Varying a minibinder against a helix-turn-helix protein

A tyrosine, with its broad ring and hydrogen-bonding hydroxyl, stands out on one helix of the target, a helix-turn-helix domain-containing protein from Actinomycetes. Small polar residues and an arginine share that helix, and a lysine and another arginine lie on nearby strands.

Target sequence: MTTNPSDTDDEFLNSTQCEQLTGTPESTWRYWASIGKGPASFKLGRRRVWRKSAILAWIAEQEQAAS

Starting binder, 78 residues: HNLINRFLDKKRFNKVKKRAKEVEVIRIHFAPDDGDVFIVFIFKSGEEFPIELKEKLSPKKDAKLLKELKKELIKALQ

Computed backbone of the complex, before any changes:
């Protein structure tokens, strides 16, 4: 809850950077966005980006569901 | 043969070819925002394997081309 400094340091990743972070192919990231699945994304100008914190939160949810 | 090389990443399609007998459905998905097009291979397990086309295509203007691409994909996996 009190992670505001990390929120202000948050990164915005494009689909290539999402692949570099997670190993999941960049085309999968773009596909998920187009169908409303995967970590939340939004348009920053003309480019779609994901907040790094949203990616990490989504991964944590997948880990919880697997346990 | 020529359409697959034109439109799909070779490394990604090779991964699908290794599992060709598992492929149950080949679906074309048109992204609503950008005109991006995906070929989505759906395996018998229900797993989806999307490959984005290297070019943007229109479902109306490029219908023949997409039909031919799908035919090539079916042939390459059979």

Every structure and binding outcome here came from computation, and none from experiment. The starting binder had no reliably modelled position on the target. Each variant was made from the best design so far and compared with it, and only improvements were carried forward.

Variant 1. Leucine in place of Ala31, on the binder's first strand, left predicted affinity about the same. Neither version docked convincingly, so there were no contacts to interpret.

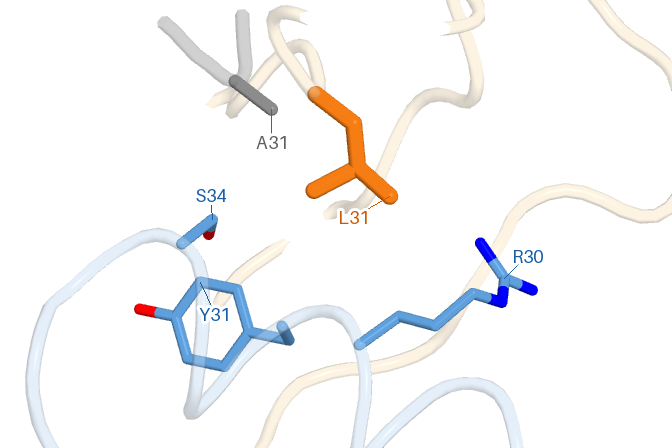
Leucine in place of binder Ala31 near target Arg30, Tyr31 and Ser34, with the old side chain gray, the new one orange and target residues blue. These views use one predicted model apiece and draw its polar contacts as dashes; only those that persist from model to model count as bonds in the text.

Variant 2. With valine in place of Phe38, on the binder's second strand, computed binding went down. The swap removed much hydrophobic surface, but without a trustworthy pose the cause remained unclear.

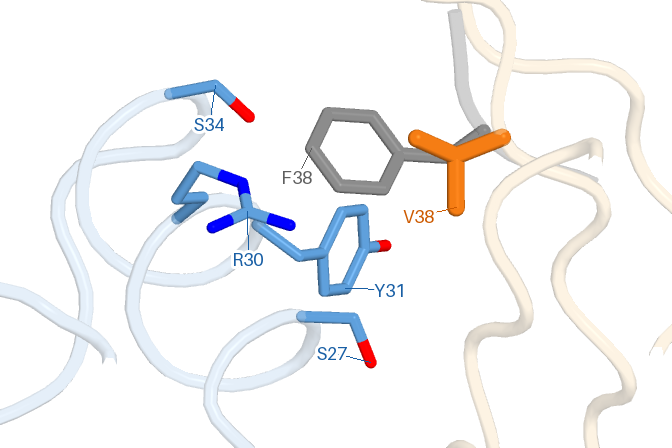
Valine in place of binder Phe38, with target Ser27, Arg30, Tyr31 and Ser34.

Variant 3. Leucine in place of Arg27, on the first strand, made little difference to predicted affinity. Trading a positive charge for a hydrocarbon left the binder's placement just as uncertain.

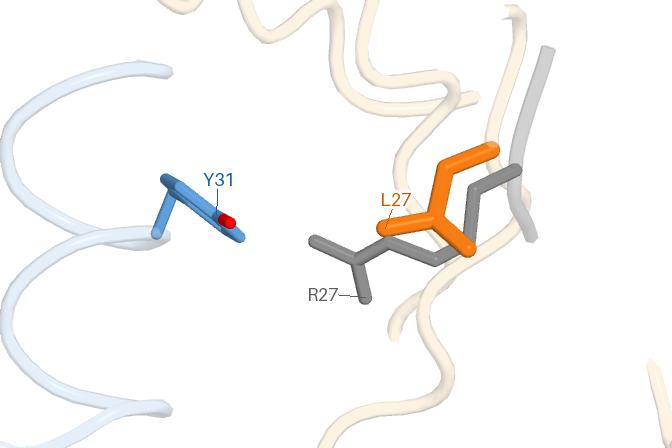
Leucine in place of binder Arg27, with target Tyr31.

Variant 4. Serine in place of His29, on the first strand, together with serine in place of Ala76, in the third helix, left computed binding roughly level. No dependable pose emerged.

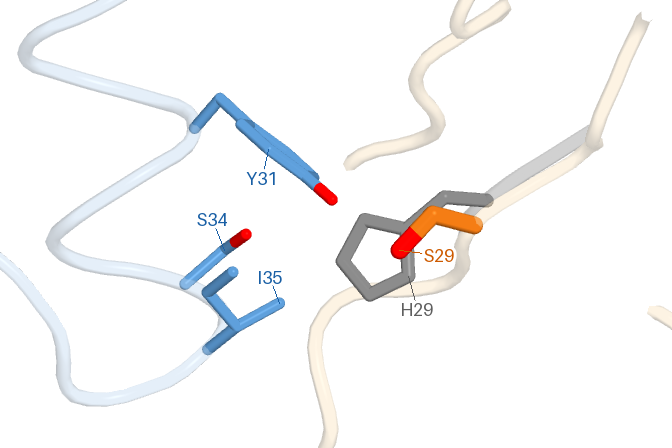
Serine in place of binder His29, with target Tyr31, Ser34 and Ile35.

Variant 5. Serine in place of His29, this time alone, was also predicted to bind about as well as the start, again without a settled pose. The previous pair therefore seemed not to conceal opposing effects.

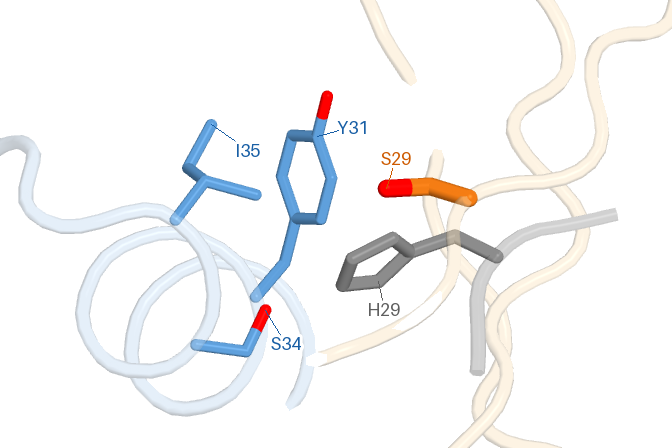
The lone swap of serine in place of binder His29, with target Tyr31, Ser34 and Ile35.

Variant 6. With lysine in place of Ile42, on the second strand, and methionine in place of Glu52, on the third, the binder was predicted to bind more tightly. A credible pose appeared, in which Met52 lay against target Ser27 and Arg30 while Lys42 made no lasting contact. Methionine's flexible chain may suit the hydrocarbon stem of that arginine, though neither swap was tested alone. Both were kept.

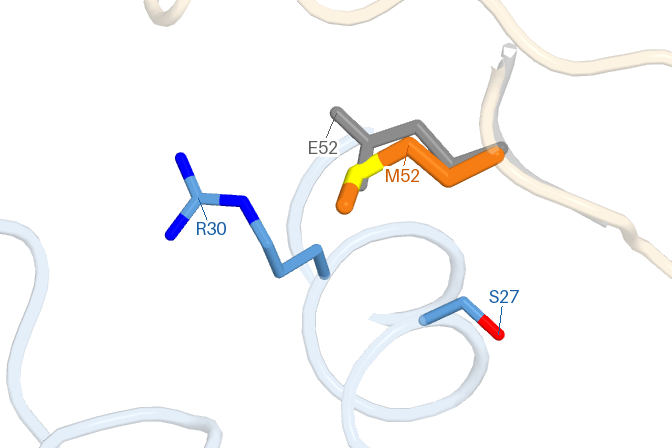
Methionine in place of binder Glu52, with target Ser27 and Arg30.

Variant 7. Valine in place of Asp34, in a binder loop, was computed to be unfavorable. The aspartate had formed salt bridges with target Arg30, Lys43 and Arg48 and rested against Arg48. With valine the pose became unreliable, suggesting that a negative charge among these basic residues helped locate the binder.

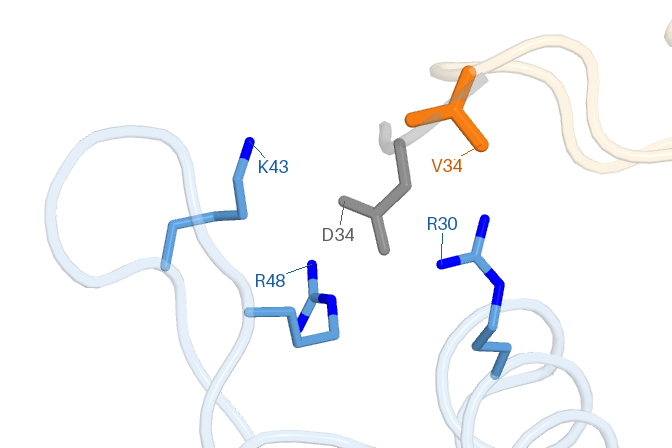
Valine in place of binder Asp34, with target Arg30, Lys43 and Arg48.

Variant 8. Tryptophan in place of Pro50, on the third strand, scarcely moved predicted affinity. Proline had touched target Tyr31, and the larger ring also reached Ser27 and Thr28, while binder His29 and Pro32 met target Ser34. However, binder Arg12 left target Pro25, binder Arg27 lost its hydrogen bond to Tyr31, and Asp34 lost its salt bridge to Arg30. Gains and losses apparently cancelled, and proline stayed.

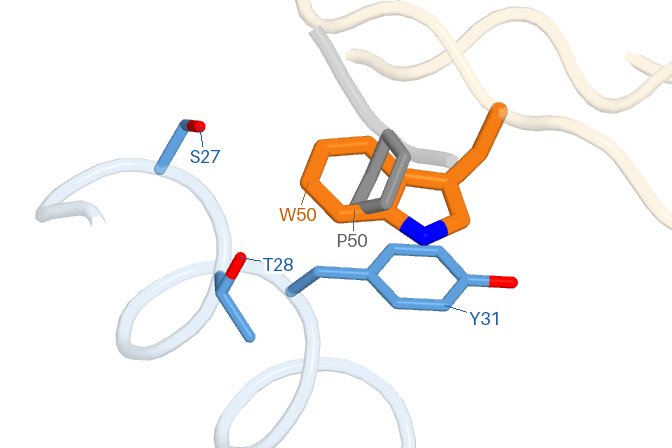
Tryptophan in place of binder Pro50, with target Ser27, Thr28 and Tyr31.

Variant 9. Predicted affinity was lower with asparagine in place of Phe38. Phenylalanine had lain against target Arg30 and Tyr31, whereas asparagine reached only Tyr31. Binder Asp34 also lost its salt bridges to Arg30 and Lys43 and its packing against Arg48. A small polar amide was probably a poor partner for the tyrosine ring.

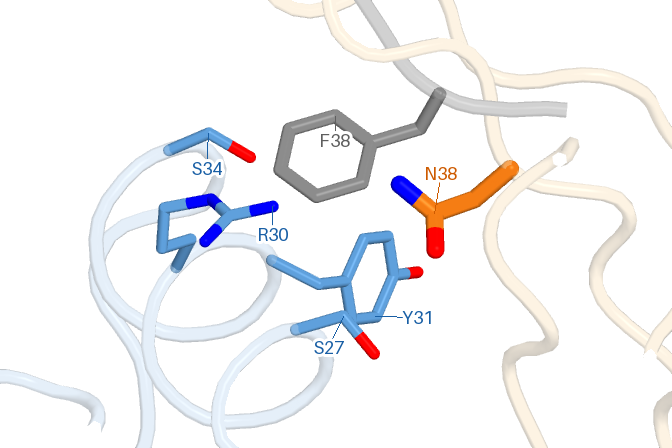
Asparagine in place of binder Phe38, with target Ser27, Arg30, Tyr31 and Ser34.

Variant 10. Asparagine in place of Asp62, in the binder's third helix, raised predicted affinity and was carried forward. Neither residue made a persistent contact with the target, so the contacts did not explain the gain.

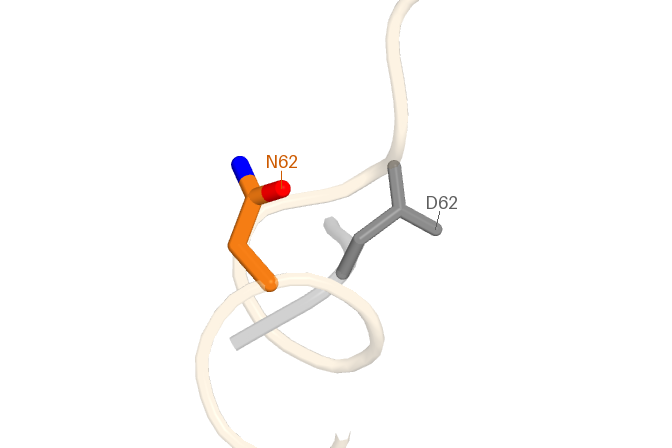
Asparagine in place of binder Asp62, with the old binder overlaid on the new pose and no target residue near enough to draw.

Variant 11. Glutamate in place of Asp36, on the second strand, and leucine in place of Glu48, on the third, sent computed binding sharply down. Glu36 kept the salt bridge to target Arg30 but not the packing against it. Leu48 only grazed target Tyr31, which Glu48 had both hydrogen-bonded and leaned on. Binder Asp34 also lost contacts with target Arg30 and Arg48, and new contacts from binder Arg12 and Pro32 did not compensate. Either swap, or both, could have been responsible.

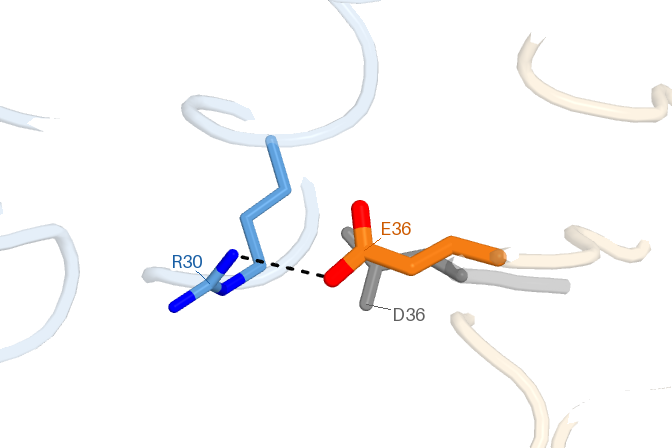
Glutamate in place of binder Asp36, with target Arg30.

Variant 12. With tyrosine in place of Val40, on the second strand, the binder was predicted to bind far more weakly. Valine had sat against target Tyr31, and the swap left no credible pose. There was probably too little room for another aromatic ring.

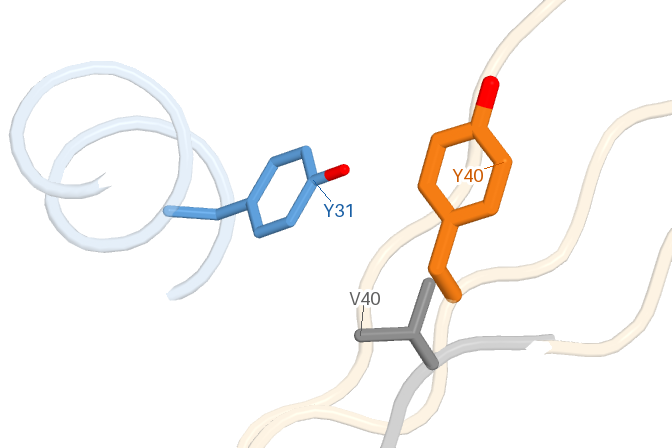
Tyrosine in place of binder Val40, with target Tyr31.

Variant 13. Computed binding went up with tyrosine in place of Phe30, on the first strand, and valine in place of Ile51, on the third. Neither new residue steadily touched the target, though Ile51 had brushed target Ser27. The backbone of binder Asp33 gained a hydrogen bond to target Lys43, while binder Lys56 came near the like-charged Arg30. Binder Phe38 stopped packing against Ser27, and Glu48 against Tyr31. These mixed shifts offered no clear explanation, and the swaps were kept as a pair.

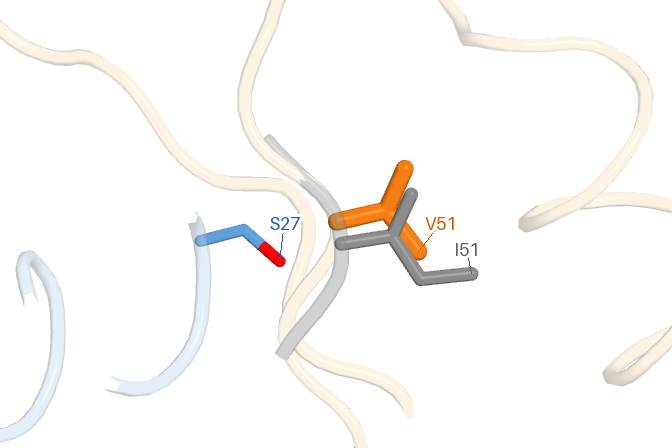
Valine in place of binder Ile51, with target Ser27.

Variant 14. Glutamine in place of Asp33, in the loop beside binder Asp34, left predicted affinity essentially unchanged. The backbone hydrogen bond to target Lys43 survived, and glutamine added a hydrogen bond to target Arg48. That bond may merely have made up for removing a negative charge near basic residues.

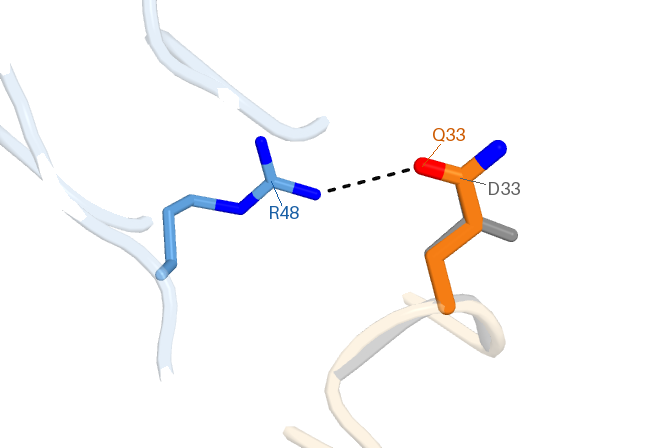
Glutamine in place of binder Asp33, with target Arg48.

Variant 15. Threonine in place of Arg12, in the second helix, and glutamate in place of Lys56, in a loop, were together computed to be about neutral. Arg12 had touched target Pro25 and hydrogen-bonded to Ser27, while Lys56 had sat near the positive Arg30. Neither replacement held a contact. Relief of repulsion may have offset the lost interactions, or both may have mattered little.

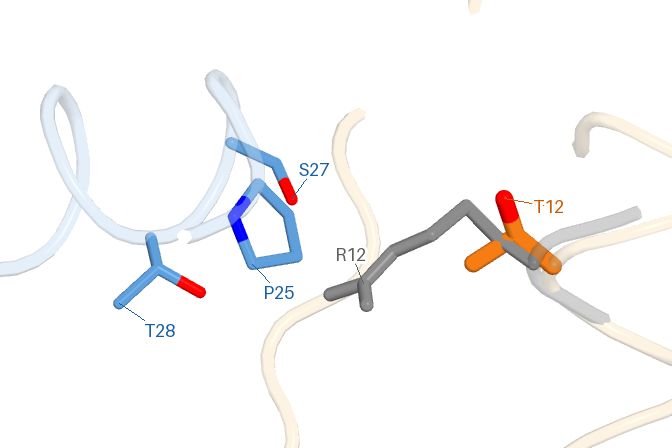
Threonine in place of binder Arg12, with target Pro25, Ser27 and Thr28.

Variant 16. Computed binding held steady with proline in place of Asp9. This binder loop position had no stable target contact before or after, and it apparently tolerated a stiffer backbone.

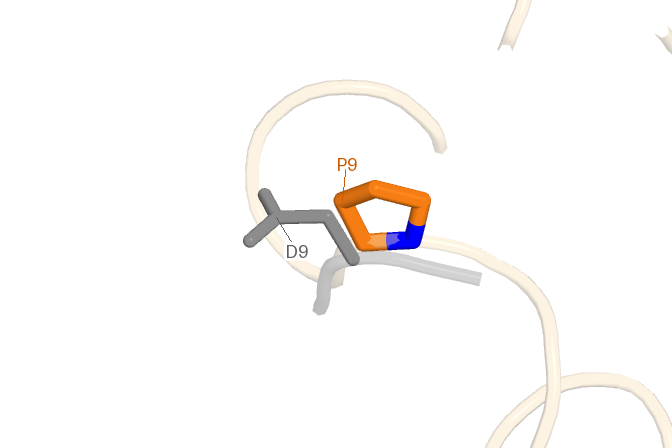
Proline in place of binder Asp9, with no target residue near enough to draw.

Variant 17. Predicted affinity was higher with isoleucine in place of Phe38, and the swap was kept. Isoleucine stayed against target Tyr31 but gave up Arg30. Meanwhile, binder Glu48 regained its packing on Tyr31, Pro50 reached target Thr28, and Met52 reached target Glu26. A slimmer side chain may have let the third strand settle closer. Unlike asparagine it was hydrophobic, and it offered more surface than valine, although valine had been tested before a pose emerged.

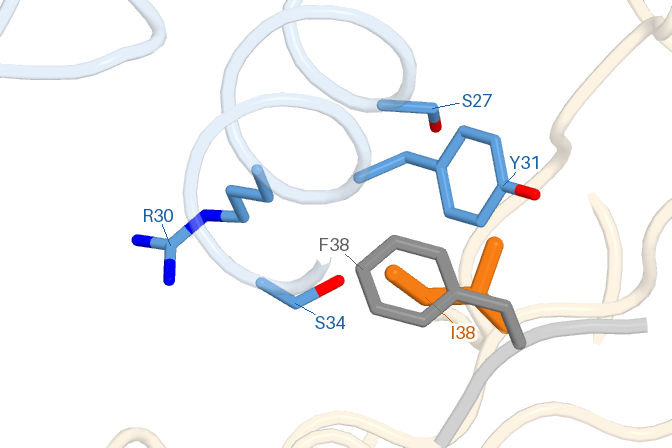
Isoleucine in place of binder Phe38, with target Ser27, Arg30, Tyr31 and Ser34.

Variant 18. Phenylalanine in place of Arg27, on the first strand, and leucine in place of Lys67, in the third helix, made predicted affinity much lower. Arginine's hydrogen bond to target Tyr31 gave way to a glancing touch, and position 67 remained out of steady contact. Binder Met52 lost its packing on Glu26 and its backbone hydrogen bond to Ser27, Pro50 gained a backbone bond to Ser27, and Lys56 left Arg30. The ring may have disturbed the fit, but its effect could not be separated from that of Leu67.

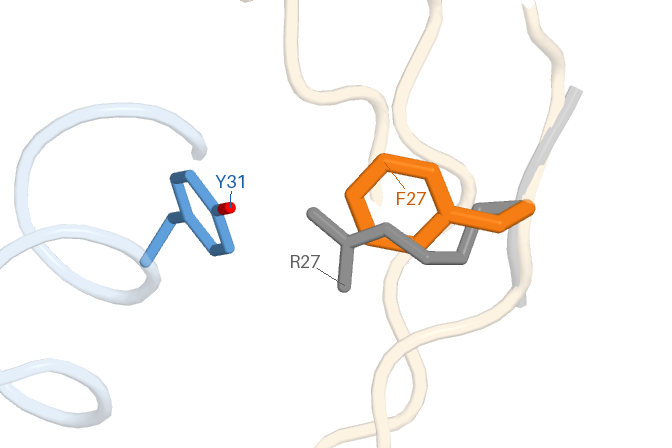
Phenylalanine in place of binder Arg27, with target Tyr31.

The best design overall was variant 17, which carried Tyr30, Ile38, Lys42, Val51, Met52 and Asn62. It had a confidently modelled interface and was predicted to bind far more tightly than the start.

Final binder: HNLINRFLDKKRFNKVKKRAKEVEVIRIHYAPDDGDVIIVFKFKSGEEFPVMLKEKLSPKKNAKLLKELKKELIKALQ

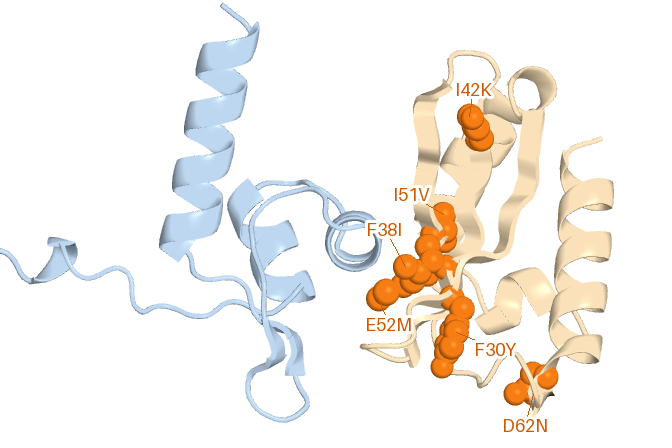
The final complex, with the target pale blue, the binder pale orange and side chains that differ from the start as orange spheres.

The predictions favored a binder whose strands surrounded target Tyr31 with compact nonpolar side chains: Ile38, Val40 and Pro50. Binder Arg27 and Glu48 supplied hydrogen bonds to that tyrosine, while His29 lay against it and bonded to target Ser34. Flexible, nonpolar Met52 covered target Glu26, Ser27 and Arg30.

The target's basic residues were best met by acids in these models, with binder Asp34 facing Lys43 and Arg48 and binder Asp36 facing Arg30. The predictions argued against removing the charge at binder position 34, putting a small or polar residue at 38, or crowding 40 with an aromatic ring. They also cautioned against replacing the polar partners of Tyr31 with hydrophobic residues, although that evidence came from paired swaps.